# Shaping a minibinder against a DUF503 protein

The target is a DUF503 domain-containing protein from Bacillota.

Target sequence, possibly one domain of the protein: MIIGICRIEIFLPNSQSLKEKRRVLKSLIQKLRQKFNISIAEIENQDKWQKTTLAIVCVSSSSRFVNKVIEQILNEIEKFNDGHVINYDIEII

Starting minibinder: SINRFSRKRLRKIIRILDKLVAAEALDPPKPGVFKIAPALLKQLQAVLAYKEATGDDGPDDDQ

In silico complex, binder last:
Amino acid sequence: MIIGICRIEIFLPNSQSLKEKRRVLKSLIQKLRQKFNISIAEIENQDKWQKTTLAIVCVSSSSRFVNKVIEQILNEIEKFNDGHVINYDIEII
Amino acid sequence: SINRFSRKRLRKIIRILDKLVAAEALDPPKPGVFKIAPALLKQLQAVLAYKEATGDDGPDDDQ
């Protein structure tokens, strides 16, 4: 069993309140959960209007598949019109 | 194998998973959504506890 653990920092340039950020994050998280079999939540920067840190866990029998899923998630975040990836960190175990 | 990970690397992973589990407890995902973190977190905590007791960081500390 291969486990991918990803920490992603995201800039939300159009968010003007915590309420608006939470609405944007809910939409993003729902989209990612629908497309990928992952555990995902905001873990840091909950108090920031324009910044969030997401944690993602993905499991597979294949490290190649785990890396592919994480790459696809990063691409989905960049396609998500209201978000830009600032930084990310991946651990494979 | 997670036994090769340093205490620093294990603490980082455990911190991330701890926060993820806590976030999911406060705002649970809908039924049928993937969850793995509690069992993995327990295993990682056991390995870290062993390494803290023995001072063994394994090969990853050589980097």
């Amino acid at each position: 069993m291969i486990i991918g653990i990803c920490r992603i920092e995201i800039f939300l340039p159009n968010s003007q309140s915590l309420k608006e950020k939470r609405r944007v994050l809910k939409s993003l998280i729902q989209k990612l959960r629908q497309k990928f079999n992952i555990s995902i939540a905001e873990i840091e920067n909950q108090d920031k209007w324009q910044k969030t840190t997401l944690a993602i866990v993905c499991v597979s029998s294949s490290s190649r598949f785990v890396n592919k899923v994480i790459e696809q998630i990063l691409n989905e975040i960049e396609k998500f019109n209201d978000g830009h990836v600032i930084n990310y960190d991946i651990e494979i175990i | 194998s997670i036994n090769r990970f340093s205490r620093k690397r294990l603490r980082k992973i455990i911190r991330i998973l701890d926060k993820l589990v806590a976030a999911e407890a406060l705002d649970p995902p809908k039924p049928g959504v993937f969850k793995i973190a509690p069992a993995l977190l327990k295993q990682l905590q056991a390995v870290l506890a062993y390494k803290e007791a023995t001072g063994d960081d394994g090969p990853d500390d050589d980097q």

Every structure and outcome here is a computed prediction, untested by experiment.

## P29S + K51R

What happens when the binder's loop residue Pro29 becomes serine and Lys51 in helix 2 becomes arginine? The variant ranks lower, so the starting sequence remains the working design.

Pro29 only grazes target Arg33, while serine makes no lasting contact, nor does either residue at position 51. Nearby, binder Val33 shifts from target Arg33 to Ile38 and Ser39, and binder Phe34 leaves target Asn37 and Ile38. A rearranged loop may be responsible.

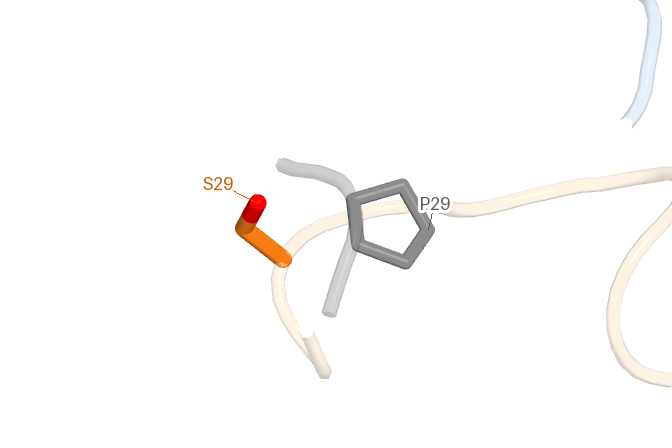
P29S, with the old binder laid onto the new pose, the old side chain gray and the new orange; target residues, blue in other close-ups, are too distant to appear. Throughout, dashed lines are the polar contacts of just the one model drawn; only those that persist from model to model count as bonds in the text.

## K12H + I13Q + K19W + F34Y

How do three swaps in helix 1 fare alongside a tyrosine in helix 2? They rank far lower and are dropped.

In the working design, Lys12 forms salt bridges with target Asp89 and Glu91, Ile13 rests against target Glu91, Lys19 pairs with target Glu44, and Phe34 covers the patch around target Ser39. The variant cannot be placed reliably, so its contacts are unknown. Losing both lysines beside acidic partners is one plausible cost.

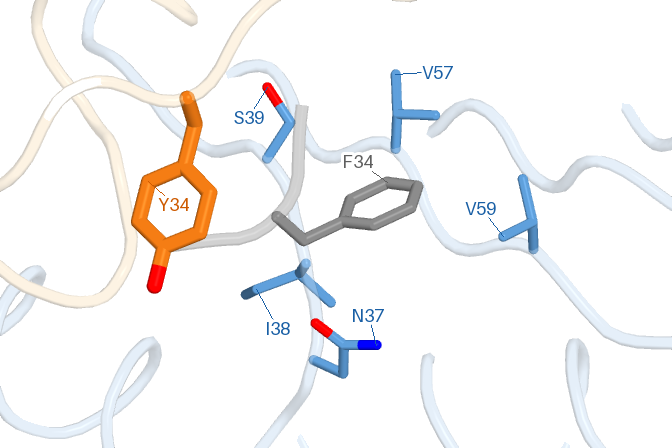
F34Y, with the variant laid onto the earlier pose beside target Asn37, Ile38, Ser39, Val57 and Val59.

## A23L + L40I

What if Ala23 in helix 1 grows to leucine while Leu40 in helix 2 becomes isoleucine? This pair ranks lower and is set aside.

Alanine skims target Ala41 and Glu42, whereas leucine presses against Ala41 and Ile43. Binder position 40 keeps target Ile3 and adds Met1. The contacts don't explain the drop, a reminder that extra packing need not improve a design.

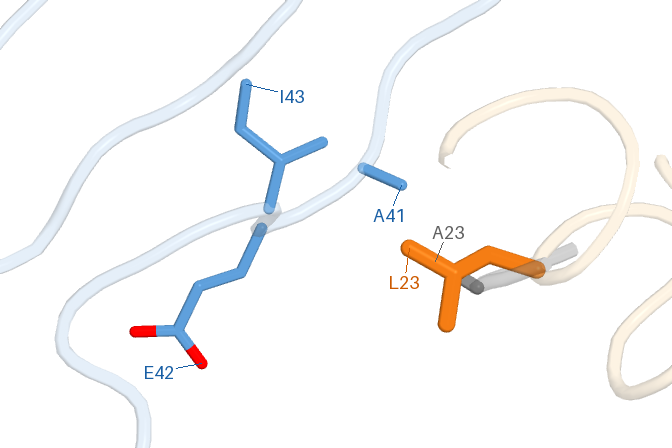
A23L beside target Ala41, Glu42 and Ile43.

## F34H + L40K

How does helix 2 take to histidine and lysine in place of two hydrophobic residues? The design ranks about the same, and neither swap is kept.

Binder Phe34 covers target Asn37, Ile38, Ser39 and Val59, but histidine merely brushes Ser39. Lysine retains the leucine's contact with target Ile3 and also reaches Ile93, presumably through its hydrocarbon stem. Either the phenyl ring contributes little or the swaps offset each other.

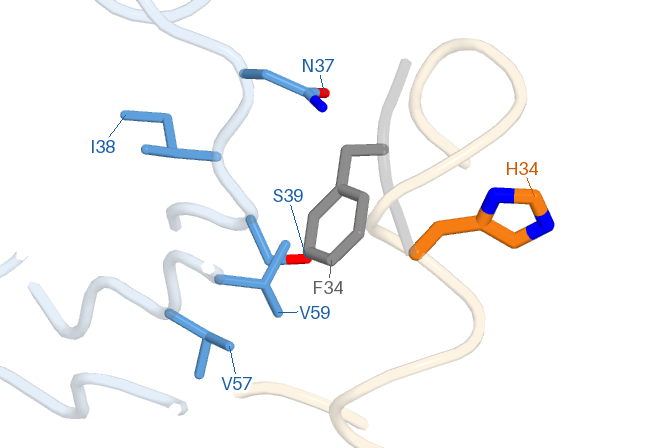
F34H near target Asn37, Ile38, Ser39, Val57 and Val59.

## R9A + F34I

And isoleucine at binder position 34, with Arg9 in helix 1 trimmed to alanine? The result ranks lower, leaving the working design unchanged.

Alanine gives up arginine's packing and salt bridge with target Glu91, and isoleucine retains only a faint touch on target Ser39. Since the previous round tolerates losing Phe34, the missing salt bridge is the likelier cause, though neither swap is tested alone.

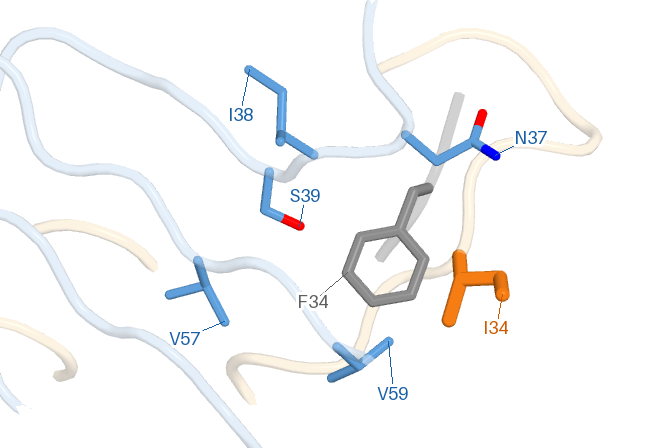
F34I with target Asn37, Ile38, Ser39, Val57 and Val59.

## V33Q

What does glutamine do in place of Val33 in the binder's helix 2? It ranks roughly level and is not adopted.

Both side chains lie against target Arg33. Glutamine's amide can donate and accept hydrogen bonds, but it finds no steady partner on the target in this pose.

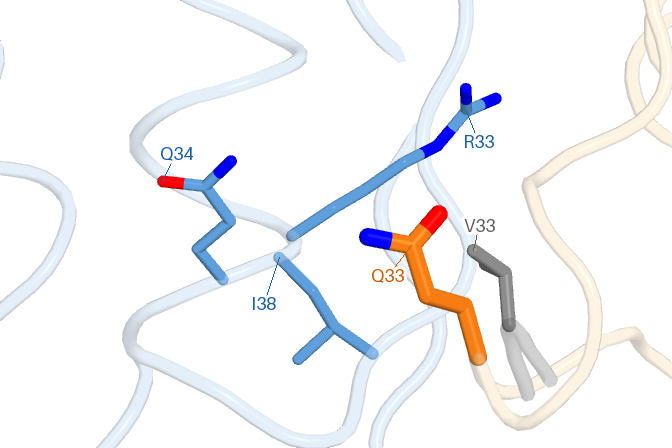
V33Q next to target Arg33, Gln34 and Ile38.

## I13K

What follows from a positive charge at Ile13 in helix 1? The design ranks lower, so isoleucine stays.

Lysine keeps the packing against target Glu91 and adds a salt bridge to it. However, binder Lys12 loses its own bridge and packing there, and binder Arg9 loses its packing too. The new charge appears to compete for a carboxylate that already has partners.

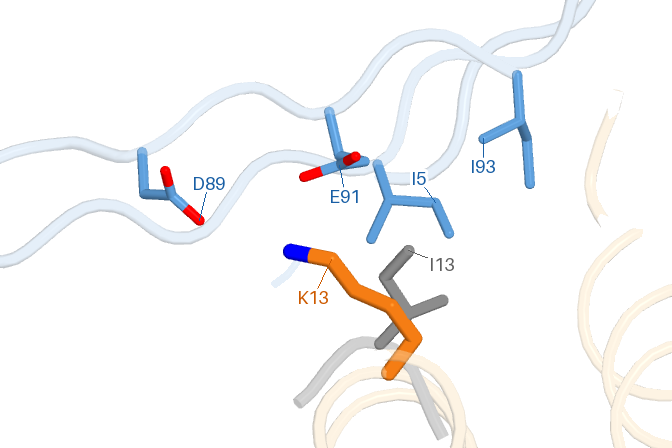
I13K among target Ile5, Asp89, Glu91 and Ile93.

## P29Q + V33Q + P38L + L40I

What if Pro29 in the loop and Pro38 in helix 2 are replaced while V33Q and L40I return? The combination ranks higher and becomes the working design.

Where valine leans on target Arg33, binder Gln33 now hydrogen-bonds to the side chain and backbone of target Asn37 and nestles against Ile38 and Val59. Binder Glu24 gains a salt bridge to target Arg33 and a hydrogen bond to the backbone of target Ile40. The binder's Gln29 and Leu38 make no steady contact, and its Ile40 stays on target Ile3.

V33Q alone makes little difference, so context seems to matter. Removing the rigid prolines may let the backbone bring glutamine to new partners, but no single swap can claim the gain.

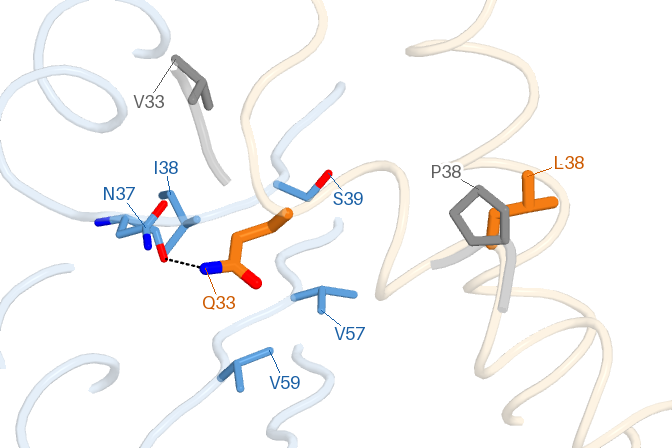
V33Q + P38L, with the old binder laid onto the new pose, beside target Asn37, Ile38, Ser39, Val57 and Val59.

## K12F

How does an aromatic ring compare with Lys12 in helix 1? Phenylalanine ranks lower, and lysine is retained.

The ring lies against target Asp89 and Glu91 but cannot reproduce lysine's salt bridges to them. This acidic patch seems to prefer an opposite charge to a nonpolar cover.

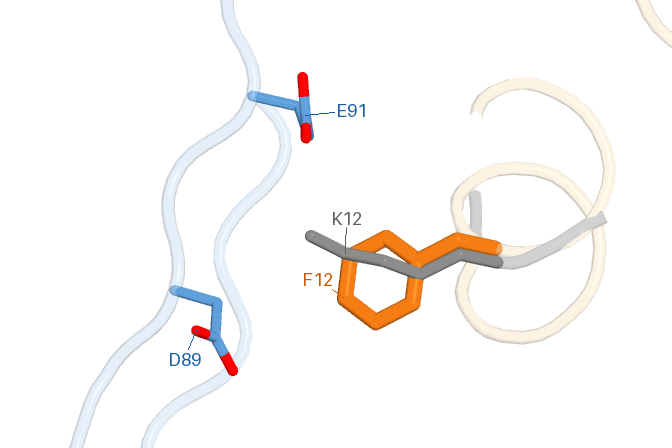
K12F facing target Asp89 and Glu91.

## E24M

What about exchanging Glu24 in helix 1 for methionine? This swap ranks higher and joins the working design.

Glutamate forms a salt bridge with target Arg33 and hydrogen bonds with target Ser39 and the Ile40 backbone. Methionine keeps only the packing against Ser39. Meanwhile, binder Gln33 gives up its bond to the backbone of target Asn37 and gains bonds to Ser39's side chain and backbone. Methionine may free that serine for glutamine while avoiding the cost of partly burying a charge.

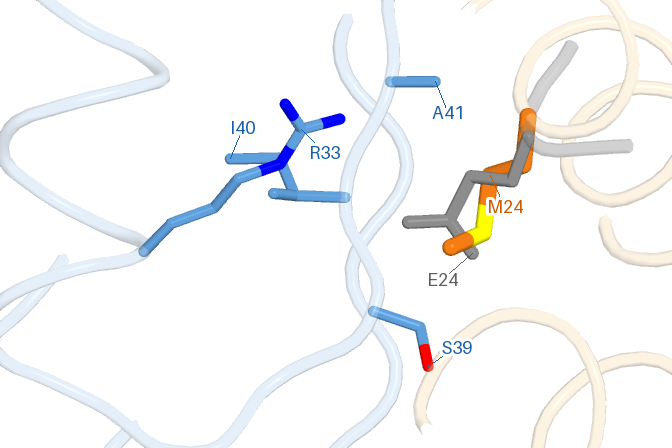
E24M alongside target Arg33, Ser39, Ile40 and Ala41.

## F5Y

Does a hydroxyl on the binder's loop residue Phe5 matter? The ranking is essentially unchanged, and phenylalanine stays.

Either ring sits on target Ile93, and the hydroxyl gains no hydrogen bond to the target. Binder Ile13 picks up target Ile5 without evident benefit.

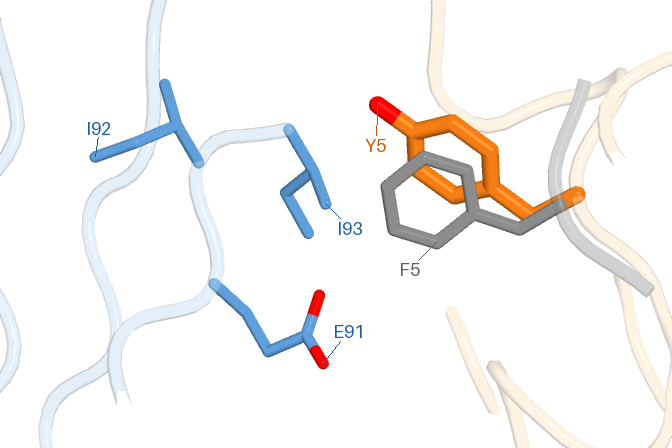
F5Y by target Glu91, Ile92 and Ile93.

## K30D + P59T

What comes of two loop swaps in the binder, Lys30 to aspartate and Pro59 to threonine? Together they rank higher, and both are carried forward.

Position 30 goes from grazing target Arg33 to grazing Ile38, and position 59 has no stable contact before or after. Binder Asp27 even loses a salt bridge to target Arg33. Removing a positive charge near that arginine might help, but the contacts leave the gain unexplained.

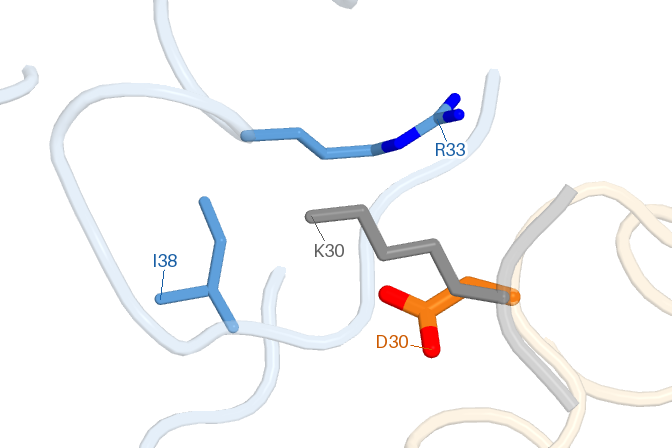
K30D near target Arg33 and Ile38.

## K19F + M24L + I36V + L44V

Where does the design land with phenylalanine and leucine in helix 1 and two valines in helix 2? It ranks far lower, and all four swaps are discarded.

Phe19 preserves lysine's packing against target Ile43 but loses the salt bridge to target Glu44. Leu24 scarcely reaches target Ser39, and Val44 pulls back from target Ile93. Binder position 36 is marginal either way. Several losses probably add up.

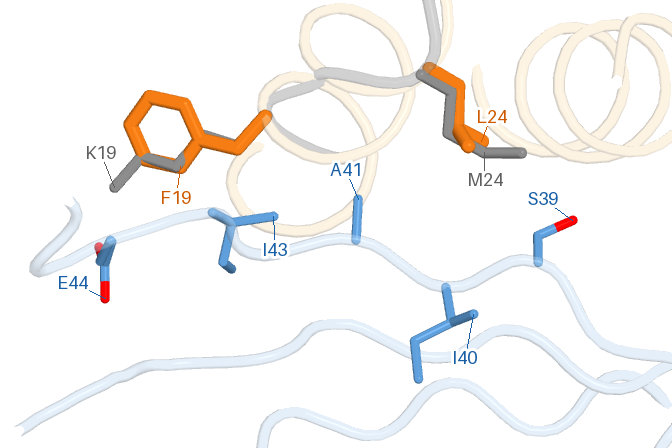
K19F + M24L with target Ser39, Ile40, Ala41, Ile43 and Glu44.

## K35L

What changes if Lys35 in helix 2 becomes leucine? The variant ranks on a par with the working design, which keeps its lysine.

Neither side chain steadily engages the target, which probably explains the tolerance for such different chemistry.

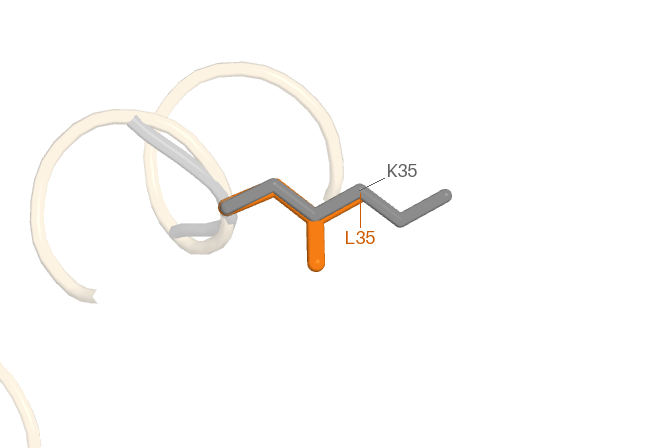
K35L, with no target residue near enough to draw.

## A23V + Q33L

How about valine for Ala23 in helix 1 and leucine for Gln33 in helix 2? The pair ranks far lower and is not taken up.

Valine firms up alanine's light touch on target Ala41. Leucine fits against target Ile38, Ser39 and Val59, but glutamine's hydrogen bonds to Asn37 and Ser39 vanish. That loss is a likely cause, although both rounds that enlarge binder Ala23 rank lower, so valine may share the blame.

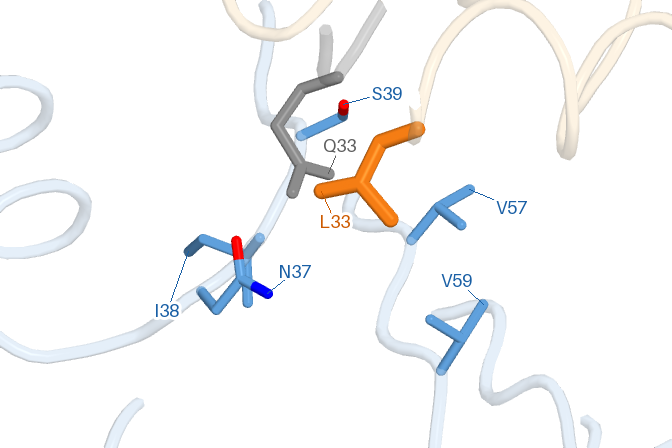
Q33L amid target Asn37, Ile38, Ser39, Val57 and Val59.

## I2W + F5Y + I16L + M24A

What if the binder's opening loop gets bulkier while helix 1 takes leucine at 16 and alanine at 24? This design ranks far lower, and the working design stands.

Trp2 and Tyr5 keep their positions' hold on target Ile93, with tryptophan adding Ile3. Leu16 extends from target Arg7 to Ile5, Ile43 and Ala55. But Ala24 loses methionine's packing against target Ser39, binder Leu17 leaves target Ile5, and the binder's Gln29 and Gln33 lose hydrogen bonding, the latter only in part. These losses may outweigh the added packing.

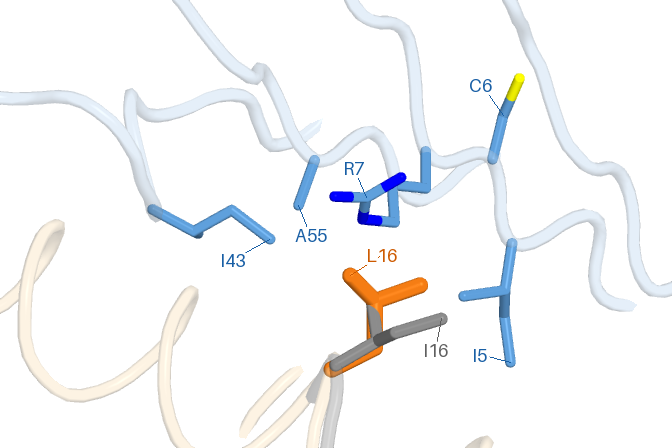
I16L with target Ile5, Cys6, Arg7, Ile43 and Ala55.

## L20S + Q29F

What is the effect of serine for Leu20 in helix 1, with phenylalanine for Gln29 in the loop? The variant ranks far lower, so neither is kept.

Leucine spans target Ser39, Ile40, Ala41, Ala55 and Val57, a largely nonpolar stretch of sheet. Small, polar serine only skims Ala41, Ile43 and Ala55. Phenylalanine replaces glutamine's hydrogen bond to target Arg33 with packing. Uncovering the sheet is probably the larger cost, though this round cannot separate the two.

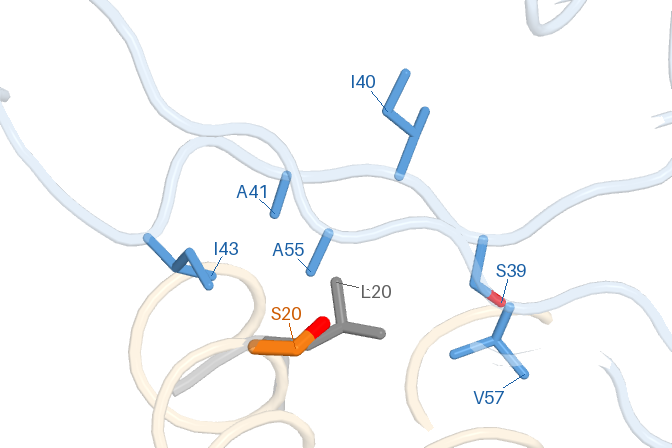
L20S over target Ser39, Ile40, Ala41, Ile43, Ala55 and Val57.

## F5L + Q29P + Q33V + A49K

What happens when binder positions 29 and 33 revert to proline and valine, with leucine at loop position 5 and lysine at 49 in helix 2? The set ranks far lower and is left behind.

Proline loses the hydrogen bond to target Arg33. Valine still bonds to target Ser39 through its backbone but has no amide to offer Asn37 or Ser39. Leu5 stays on target Ile93 and position 49 remains out of steady contact, so the lost glutamines are the likeliest explanation.

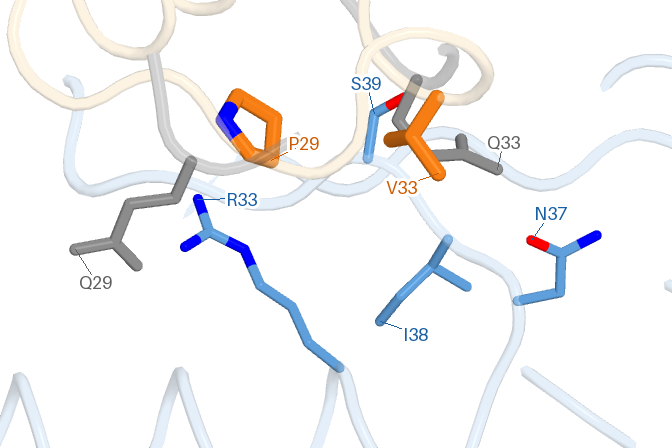
Q33V + Q29P beside target Arg33, Asn37, Ile38 and Ser39.

## The final design and what this target wants

The best design overall carries E24M + P29Q + K30D + V33Q + P38L + L40I + P59T. It ranks far higher than the start, and its interface is predicted with confidence.

Final sequence: SINRFSRKRLRKIIRILDKLVAAMALDPQDPGQFKIALAILKQLQAVLAYKEATGDDGTDDDQ

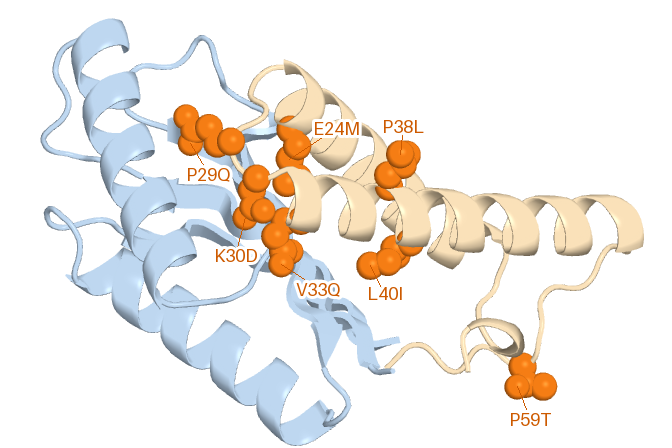
The final complex, with the target pale blue, the binder pale orange and side chains that differ from the start as orange spheres.

The predictions favor hydrophobic side chains over the target's strands. Binder Leu20 covers the patch around target Ala41, Ala55 and Val57, Leu17 meets target Ile5, Ile16 rests on target Arg7, and Ile40 meets target Ile3. The binder's Ile2, Phe5 and Leu44 gather around target Ile93.

They also favor positive partners for the target's acids: binder Arg9 and Lys12 for Glu91, and binder Lys19 for Glu44. Around target Asn37 and Ser39, the preferred arrangement is a hydrogen-bonding glutamine at binder position 33, with methionine ahead of glutamate at 24, while binder Gln29 bonds to target Arg33.

Single swaps argue against a further lysine at binder position 13 or a phenylalanine at 12. Combined swaps suggest, less firmly, avoiding smaller side chains at 20, 24 and 44, larger ones at 23, loss of charge at 9 or 19, and nonpolar replacements for the glutamines at 29 and 33. For predicted binding to this target, extra packing appears to be a poor trade for well-placed hydrogen bonds and charges.